A tyrosine at the very end of the target chain marks one edge of this binding site, where a short tail lies beside a helical surface of mixed nonpolar and charged residues. The target is a HEPN domain-containing protein from Gammaproteobacteria, and the binder is a helical minibinder of 86 residues. Every structure and effect described here is computed, and none is measured.

Target sequence: MSNASQASVTNQKLDAARRFLQQSQQCEEAWLLAGLEGASLFHLRSALNGLLQEVKTAYSLKSELDILKLQHAAKEEGVVVPTLSELSDLALQPHSWLNQLEQAFLAQLECHYTSFSSMSSDNIIGKGSDAGASVGLYLSKLVELVLRFREESSEY

Starting binder sequence: MSVKEDLLNAIDRAEKDEITYKEYYKETLKVLKKHFPDKNDYYDAAIQFLGISGKGAGDPEDYGLTKEEFIKARRKVVESFIKEIQ

A model of the two together, with the target as the first chain:
């Protein structure tokens, strides 16, 4: 499969995440709001895999579709892939936007009760901004990374 | 010039073989960055445009299309994008 076809799928997932997020911001019904946020998270998590597929294809890496395994495969080939290095660093930081995205997705998938326990956040200083990262932040970060990867891998 | 005119110009240049389809992809992003200079506005516009197109930087054959079909589809994408942002 060419990288062009994979990039198209990644683009569709990112735009779907954006559209669901926009709908959630105008939603007045709690059951629908939760559904729209979940749909946005799902497509965003899927788009991350889309980026990993693009990386795997661009560098002909032979590995499972996993950030750390792909980074290991790149190192074994003696290839530096800045996108994988950045993703690997983020994966190792417990409170990175990447890990926050993963935990938000898993909470949806594993059907965990998620309360807005912002009652404890009425006294939060500074930390709230990082810990309160929204789906919108995750989307912005992933879009930037995807566009930058494509620029780097096209050799200019 | 309007964002619509700039986007259509890029398509015209690709149709006339003045630029490659890879160059067309880059030109399109450059046009969006010009008209949406705020970083977050640019990311939103870029993903909206790329999402509507469903196509990346590939040649028509990468998508199983003739050149004519590809160019026609690209013109429709511009129309859809402009309609959405108005």
């Amino acid at each position: 499969m060419s990288n062009a076809s994979q990039a198209s799928v990644t683009n569709q997932k990112l735009d779907a995440a954006r559209r669901f997020l926009q709908q959630s911001q105008q939603c007045e019904e709690a059951w629908l709001l939760a559904g729209l946020e979940g749909a946005s998270l799902f497509h965003l998590r899927s788009a991350l895999n889309g980026l990993l597929q693009e990386v795997k294809t661009a560098y002909s890496l032979k590995s499972e579709l996993d950030i750390l395994k792909l980074q290991h495969a790149a190192k074994e080939e003696g290839v530096v892939v800045p996108t994988l290095s950045e993703l690997s660093d983020l994966a190792l930081q417990p409170h990175s936007w990447l890990n926050q995205l993963e935990q938000a997705f898993l909470a949806q998938l594993e059907c965990h009760y998620t309360s807005f326990s912002s009652m404890s956040s009425d006294n939060i200083i500074g930390k709230g901004s990082d810990a309160g990262a929204s789906v919108g932040l995750y989307l912005s970060k992933l879009v930037e990374l995807v566009l930058r990867f494509r620029e780097e891998s096209s050799e200019y | 010039m309007s964002v619509k005119e700039d986007l259509l110009n890029a398509i015209d240049r690709a149709e006339k073989d003045e630029i490659t389809y890879k160059e067309y992809y880059k030109e399109t992003l450059k046009v969006l960055k010009k008209h949406f200079p705020d970083k977050n506005d640019y990311y939103d516009a870029a993903i909206q445009f790329l999402g509507i197109s469903g196509k990346g930087a590939g040649d028509p054959e990468d998508y199983g299309l003739t050149k004519e079909e590809f160019i026609k589809a690209r013109r429709k994408v511009v129309e859809s994008f402009i309609k959405e942002i108005q």

In the starting model, the binder's third helix supplies much of the interface. Its Tyr42, Tyr43 and Ile47 cover a nonpolar patch formed by target Leu14, Val143 and Leu147, while its Gln48 and Leu50 rest against target Arg18 and Asn11, respectively. The following loop hydrogen-bonds through its backbone to target Ser8. The binder's second helix meets the tail and its terminal Tyr156, and binder Glu84 forms a salt bridge with target Arg19. All mutations are in the binder, and each candidate is made from and compared with the best design so far, called the working design.

The first candidate changes Lys26 to Arg, Lys55 to Asn and Ser80 to Lys, and is predicted to stabilize the complex. On the second helix, Lys26 lies against target Tyr156, whereas Arg26 hydrogen-bonds to that residue's backbone. A guanidinium group is well suited to exposed backbone oxygens, which may account for the gain, although the mutations are not separated. Loop position 55 only grazes target Ser8 and Asn11 with either side chain, and position 80 makes no lasting contact. All three mutations are carried forward.

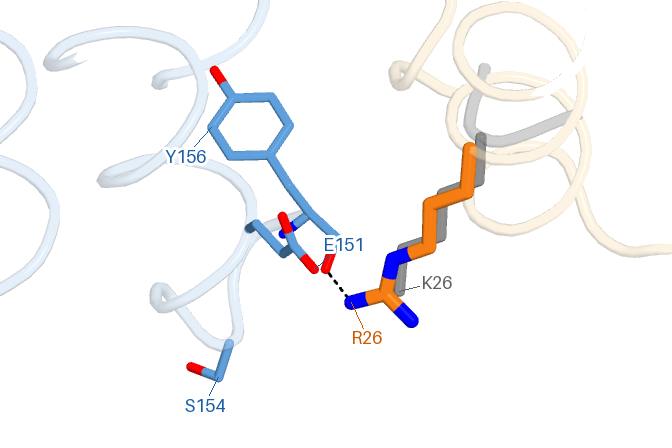
Lys26 to Arg near target Glu151, Ser154 and Tyr156, with the old side chain in gray, the new one in orange and target residues in blue. Each close-up shows one of several predicted models, with close polar atoms joined by dashes; the text follows the consensus of the predictions, so the two can differ.

With Arg26 to Asp, Gln48 to His and Leu50 to Phe, predicted affinity falls sharply. The binder can no longer be placed reliably on the target, so its new contacts are unknown. Asp cannot donate the hydrogen bond that Arg26 offers the tail, and rigid rings may fit poorly where Gln48 and Leu50 meet target Arg18 and Asn11. The working design is unchanged.

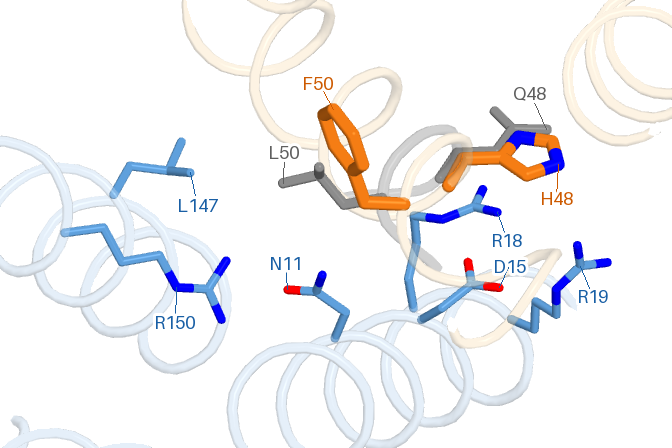
Gln48 to His and Leu50 to Phe, with target Asn11, Asp15, Arg18, Arg19, Leu147 and Arg150.

Combining Lys33 to Leu, Asp62 to Thr and Arg74 to Glu is expected to enhance affinity. Asp62, in the loop, sits against target Ala4, while Thr62 only brushes Ala4 and Ser5. Positions 33 and 74, on the second and fourth helices, have no persistent target partner before or after. The contacts do not explain the improvement, and an effect on the binder's own fold is only a possibility. This candidate becomes the working design.

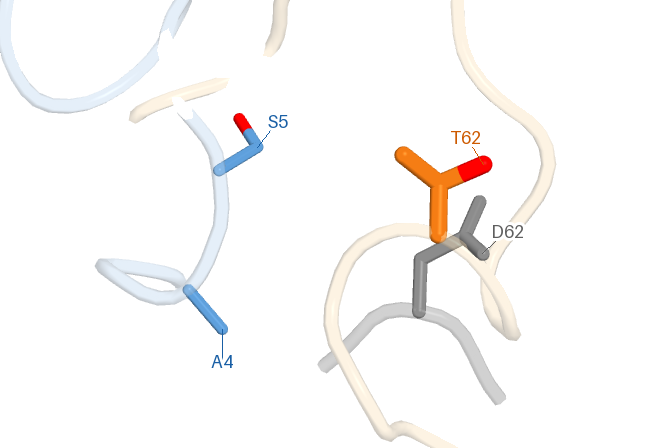
Asp62 to Thr beside target Ala4 and Ser5.

The single mutation Gln48 to Asp is predicted to be harmful. Like Gln, Asp48 lies against target Arg18, and it adds salt bridges to Arg18 and Arg19. However, it also brings its carboxylate close to target Asp15. Repulsion between the acids, together with the cost of stripping water from a charged group, probably outweighs the new attraction. Gln48 stays.

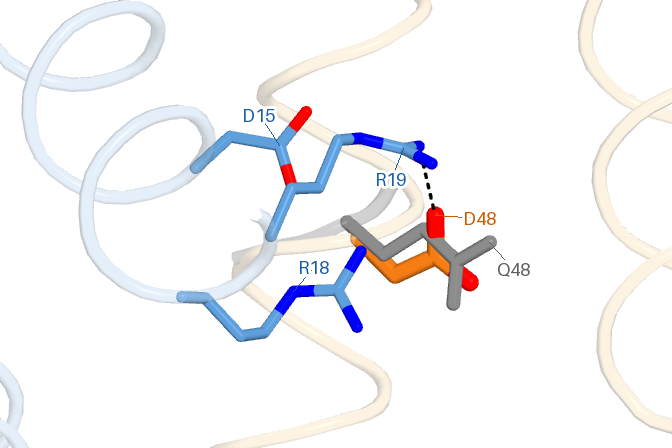
Gln48 to Asp among target Asp15, Arg18 and Arg19.

Changing Arg26 to Leu is expected to reduce affinity. In the model of the current working design, Arg26 no longer holds a consistent contact with the tail, and Leu26 merely skims target Ser154, so direct contacts explain little. A long, positive side chain may still suit the acidic end of the target chain better than a hydrocarbon does. Arg26 is retained.

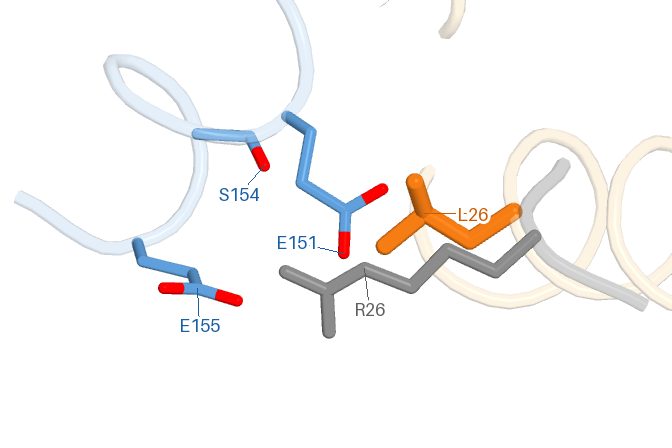
Arg26 to Leu, with target Glu151, Ser154 and Glu155.

A candidate carrying Arg26 to His, Gln48 to Asp and Thr62 to Asn is predicted to destabilize the complex severely. Asp48 again pairs with target Arg18 and Arg19 while approaching Asp15. His26 makes only glancing contact with target Ser154, and the faint contact of position 62 shifts from target Ala4 and Ser5 to Ser2. The loss exceeds that for Asp48 alone, suggesting that at least one of the other mutations adds a penalty. None is kept.

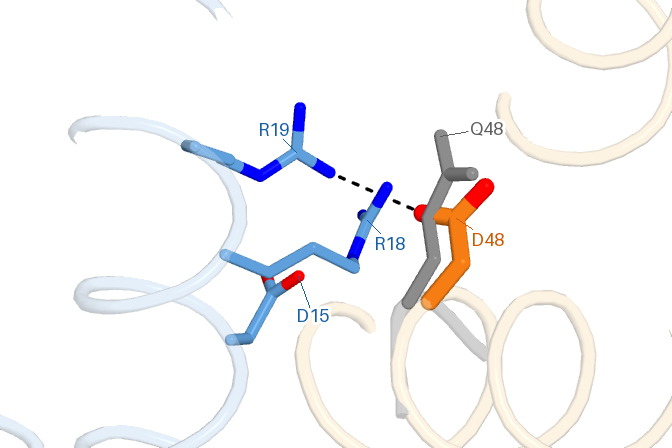
Gln48 to Asp in this candidate, with target Asp15, Arg18 and Arg19.

Lys80 to Glu is predicted to be harmless, leaving modelled affinity about the same. Neither side chain engages the target from this position on the fourth helix, which probably explains why even a charge reversal is tolerated. The working design keeps Lys80.

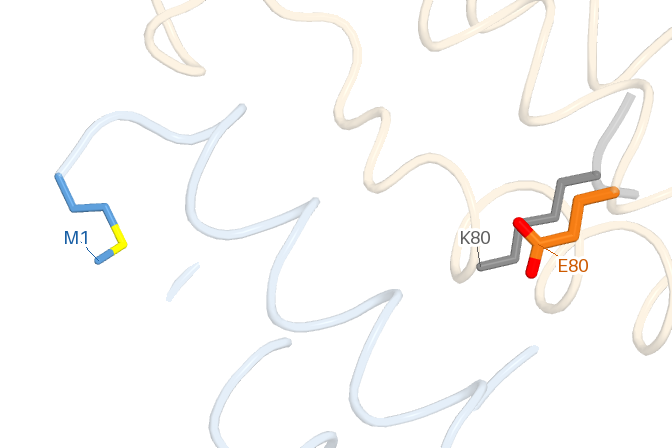
Lys80 to Glu, drawn with target Met1.

Together, Arg26 to Ile, Tyr63 to Leu and Ala73 to Tyr are expected to reduce affinity greatly. Tyr63, in the loop, lightly touches target Ala4 and Ser8, whereas Leu63 just reaches Asn3. Positions 26 and 73 lack stable target contacts in both models. These small differences do not account for so large a loss. Removing the charge at 26, losing the ring at 63 or crowding the fold at 73 could each contribute, and the candidate is set aside.

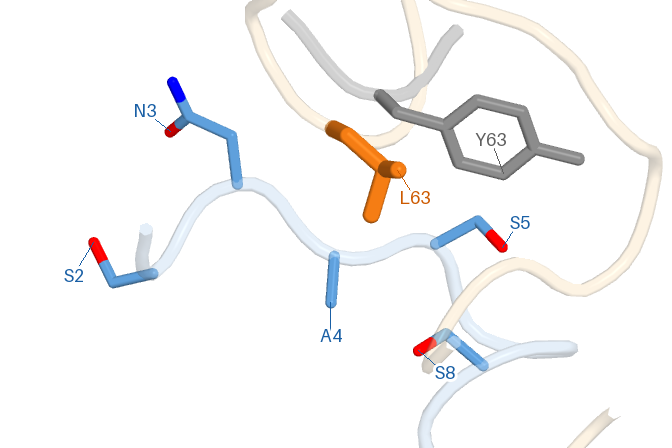
Tyr63 to Leu near target Ser2, Asn3, Ala4, Ser5 and Ser8.

For Asn55 to Lys, Thr62 to Asp and Ile85 to Val, predicted affinity falls steeply. Position 55 keeps the backbone hydrogen bond to target Asn11 seen in the working design, Asp62 settles more fully against target Ala4, and position 85 remains without a regular partner. No lost contact explains the result. Two of the mutations restore starting residues, hinting that Asn55 or Thr62 is useful, but Val85 could also be responsible. All three are discarded.

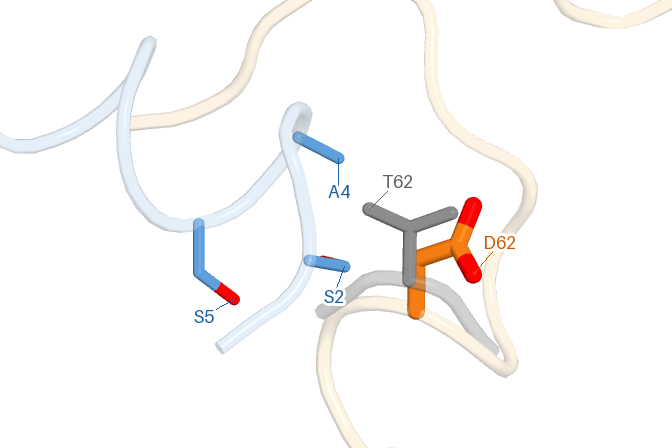
Thr62 to Asp alongside target Ser2, Ala4 and Ser5.

On its own, Ser53 to Phe is predicted to be very harmful. Ser53, at the end of the third helix, has no sustained contact with the target. With Phe there, a backbone hydrogen bond to target Gln12 appears, but binder Asp44 loses its contact with target Arg18. A change that far along the helix suggests that the bulky ring alters how the helix is seated. Ser53 remains.

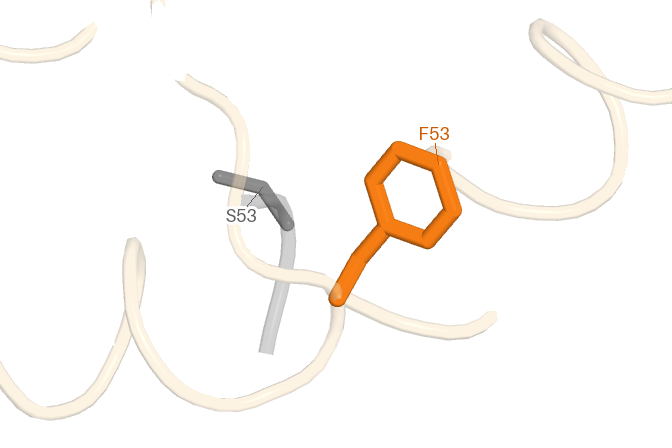
Ser53 to Phe, with no target residue near enough to be drawn.

The combination of Tyr42 to Gln, Asp44 to Glu and Ile47 to Leu is predicted to destabilize the complex strongly, and yields no trustworthy bound arrangement. In the working design, Tyr42 grazes target Leu147, Asp44 leans on Arg18, and Ile47 nestles among Leu14, Asp15 and Val143. Two of the mutations look conservative, but a longer acid or a relocated methyl branch can matter on a closely fitted helix face, as can the loss of an aromatic ring. Their separate effects are unknown, and none is adopted.

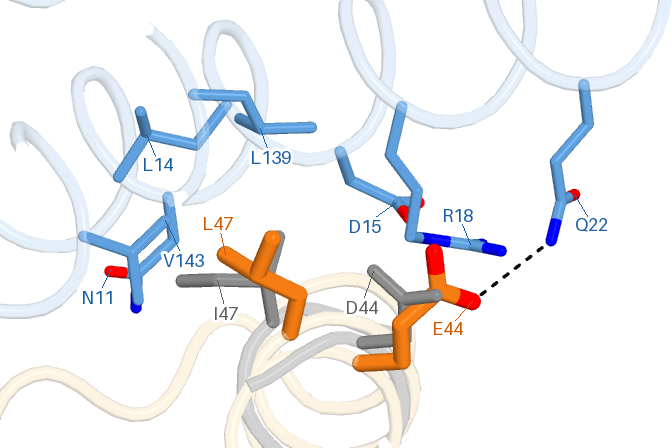
Ile47 to Leu and Asp44 to Glu, with target Asn11, Leu14, Asp15, Arg18, Gln22, Leu139 and Val143.

Introducing Asn55 to Lys, Thr62 to Leu and Ala73 to Phe is expected to reduce affinity by a wide margin. The backbone hydrogen bond from position 55 to target Asn11 survives, Leu62 rests on target Ala4, and Phe73 finds no steady partner, so the contacts leave the loss unexplained. Lys55 and an aromatic residue at 73 have each appeared in another poor candidate, making both suspect without isolating either. The working design stands.

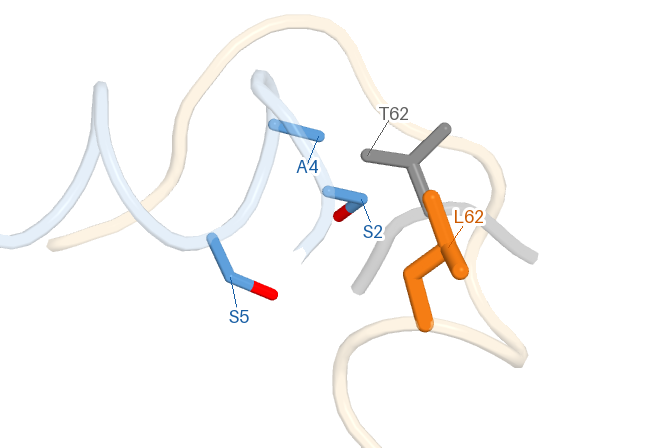
Thr62 to Leu, with target Ser2, Ala4 and Ser5.

With Ile47 to His, Tyr63 to Asn and Leu65 to Tyr, predicted affinity falls far below that of the working design. No dependable placement of the binder emerges. In the earlier arrangement, His47 would put a polar ring against target Leu14 and Val143, a plausible mismatch. The loop mutations may add to it, although Tyr63 touches the target only lightly and Leu65 has no consistent contact. The candidate is dropped.

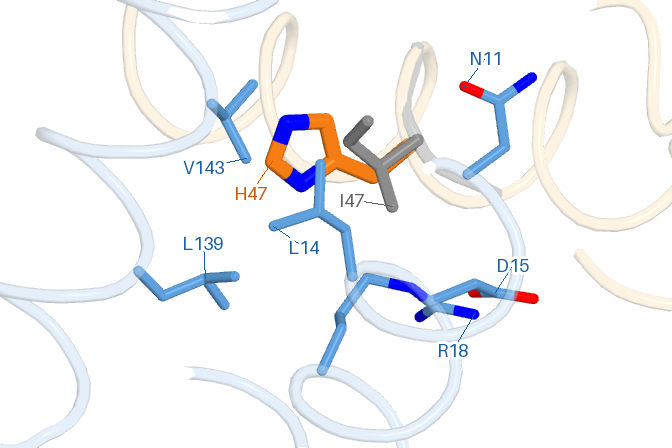
Ile47 to His, superimposed on the earlier design's pose, with target Asn11, Leu14, Asp15, Arg18, Leu139 and Val143.

Mutating Asp59 to Glu is predicted to be helpful. Neither acid makes a lasting target contact from this loop position, and the differences appear elsewhere. Binder Ala57 now meets target Tyr156, and binder Ile47 exchanges its contact with target Asp15 for one with Asn11. The extra methylene may act indirectly, by adjusting the loop and the seating of the binder. Glu59 enters the working design.

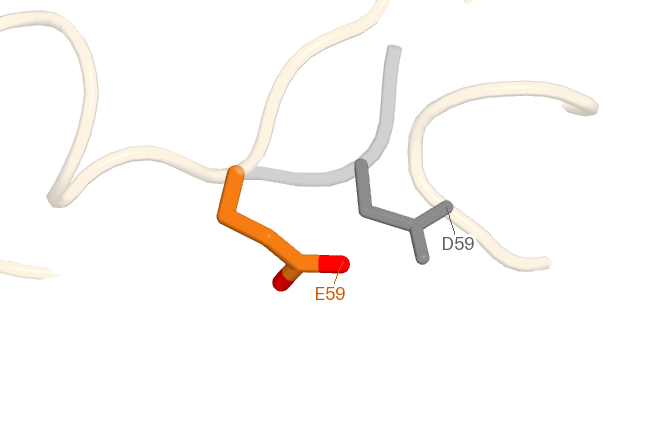
Asp59 to Glu, with no target residue close enough to appear.

Tyr25 to Asp is predicted to destabilize the complex greatly. Tyr25 reaches from the second helix to hydrogen-bond with target Arg150, whereas Asp25 makes no stable contact, probably because it is too short despite its complementary charge. Binder Lys22 and Arg26 also lose their contacts with target Tyr156, and the backbone bond between binder Asn55 and target Asn11 disappears, while binder Ile47 regains target Asp15. The tyrosine therefore seems to help organize the interface around the tail, and it is retained.

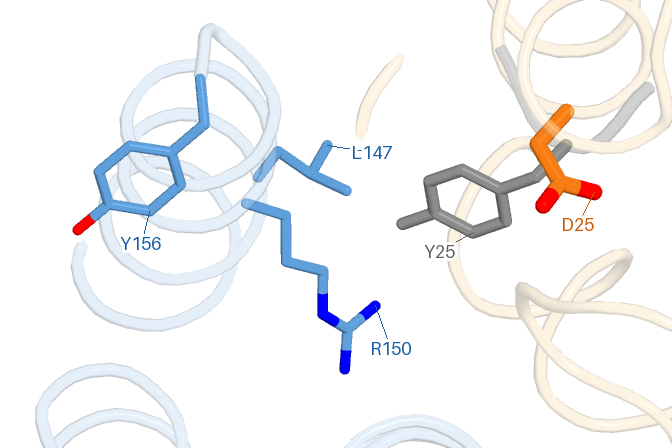
Tyr25 to Asp, with target Leu147, Arg150 and Tyr156.

The best design overall is the candidate that introduces Asp59 to Glu. It also carries Lys26 to Arg, Lys33 to Leu, Lys55 to Asn, Asp62 to Thr, Arg74 to Glu and Ser80 to Lys. Its predicted affinity is far above that of the starting design, and its interface is modelled with confidence.

Final binder sequence: MSVKEDLLNAIDRAEKDEITYKEYYRETLKVLLKHFPDKNDYYDAAIQFLGISGNGAGEPETYGLTKEEFIKAERKVVEKFIKEIQ

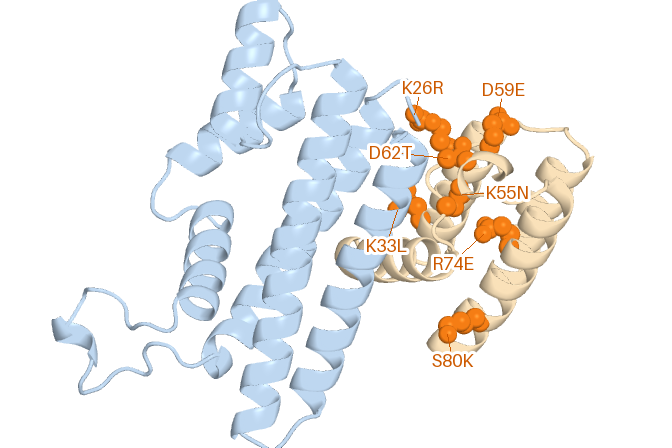
The whole final complex, with the target in pale blue, the binder in pale orange and side chains that differ from the start as orange spheres.

Against this target, the predictions favor a binder helix that covers target Leu14, Val143 and Leu147 with aromatic and branched nonpolar side chains, here Tyr42, Tyr43 and Ile47, although none of these is varied alone. Polar contacts border that patch, with binder Asn40 bonded to target Ser140, binder Asp44 and Gln48 against target Arg18, and binder Glu84 paired with target Arg19. Near the tail, the predictions favor long hydrogen-bonding side chains: binder Tyr25 reaches target Arg150, while binder Lys22 and Arg26 engage the tail's backbone. The binder loop meets target Ser8 and Asn11 through backbone hydrogen bonds and fares best with Asn55, Glu59, Thr62 and Tyr63, of which only Glu59 is assessed separately.

The predictions disfavor Asp at binder position 48, where target Asp15 lies beside the arginines, as well as a short acid at 25, Leu in place of Arg at 26 and a bulky ring at 53. With less certainty, because the mutations come in groups, they also argue against replacing Ile47 or placing an aromatic residue at 73.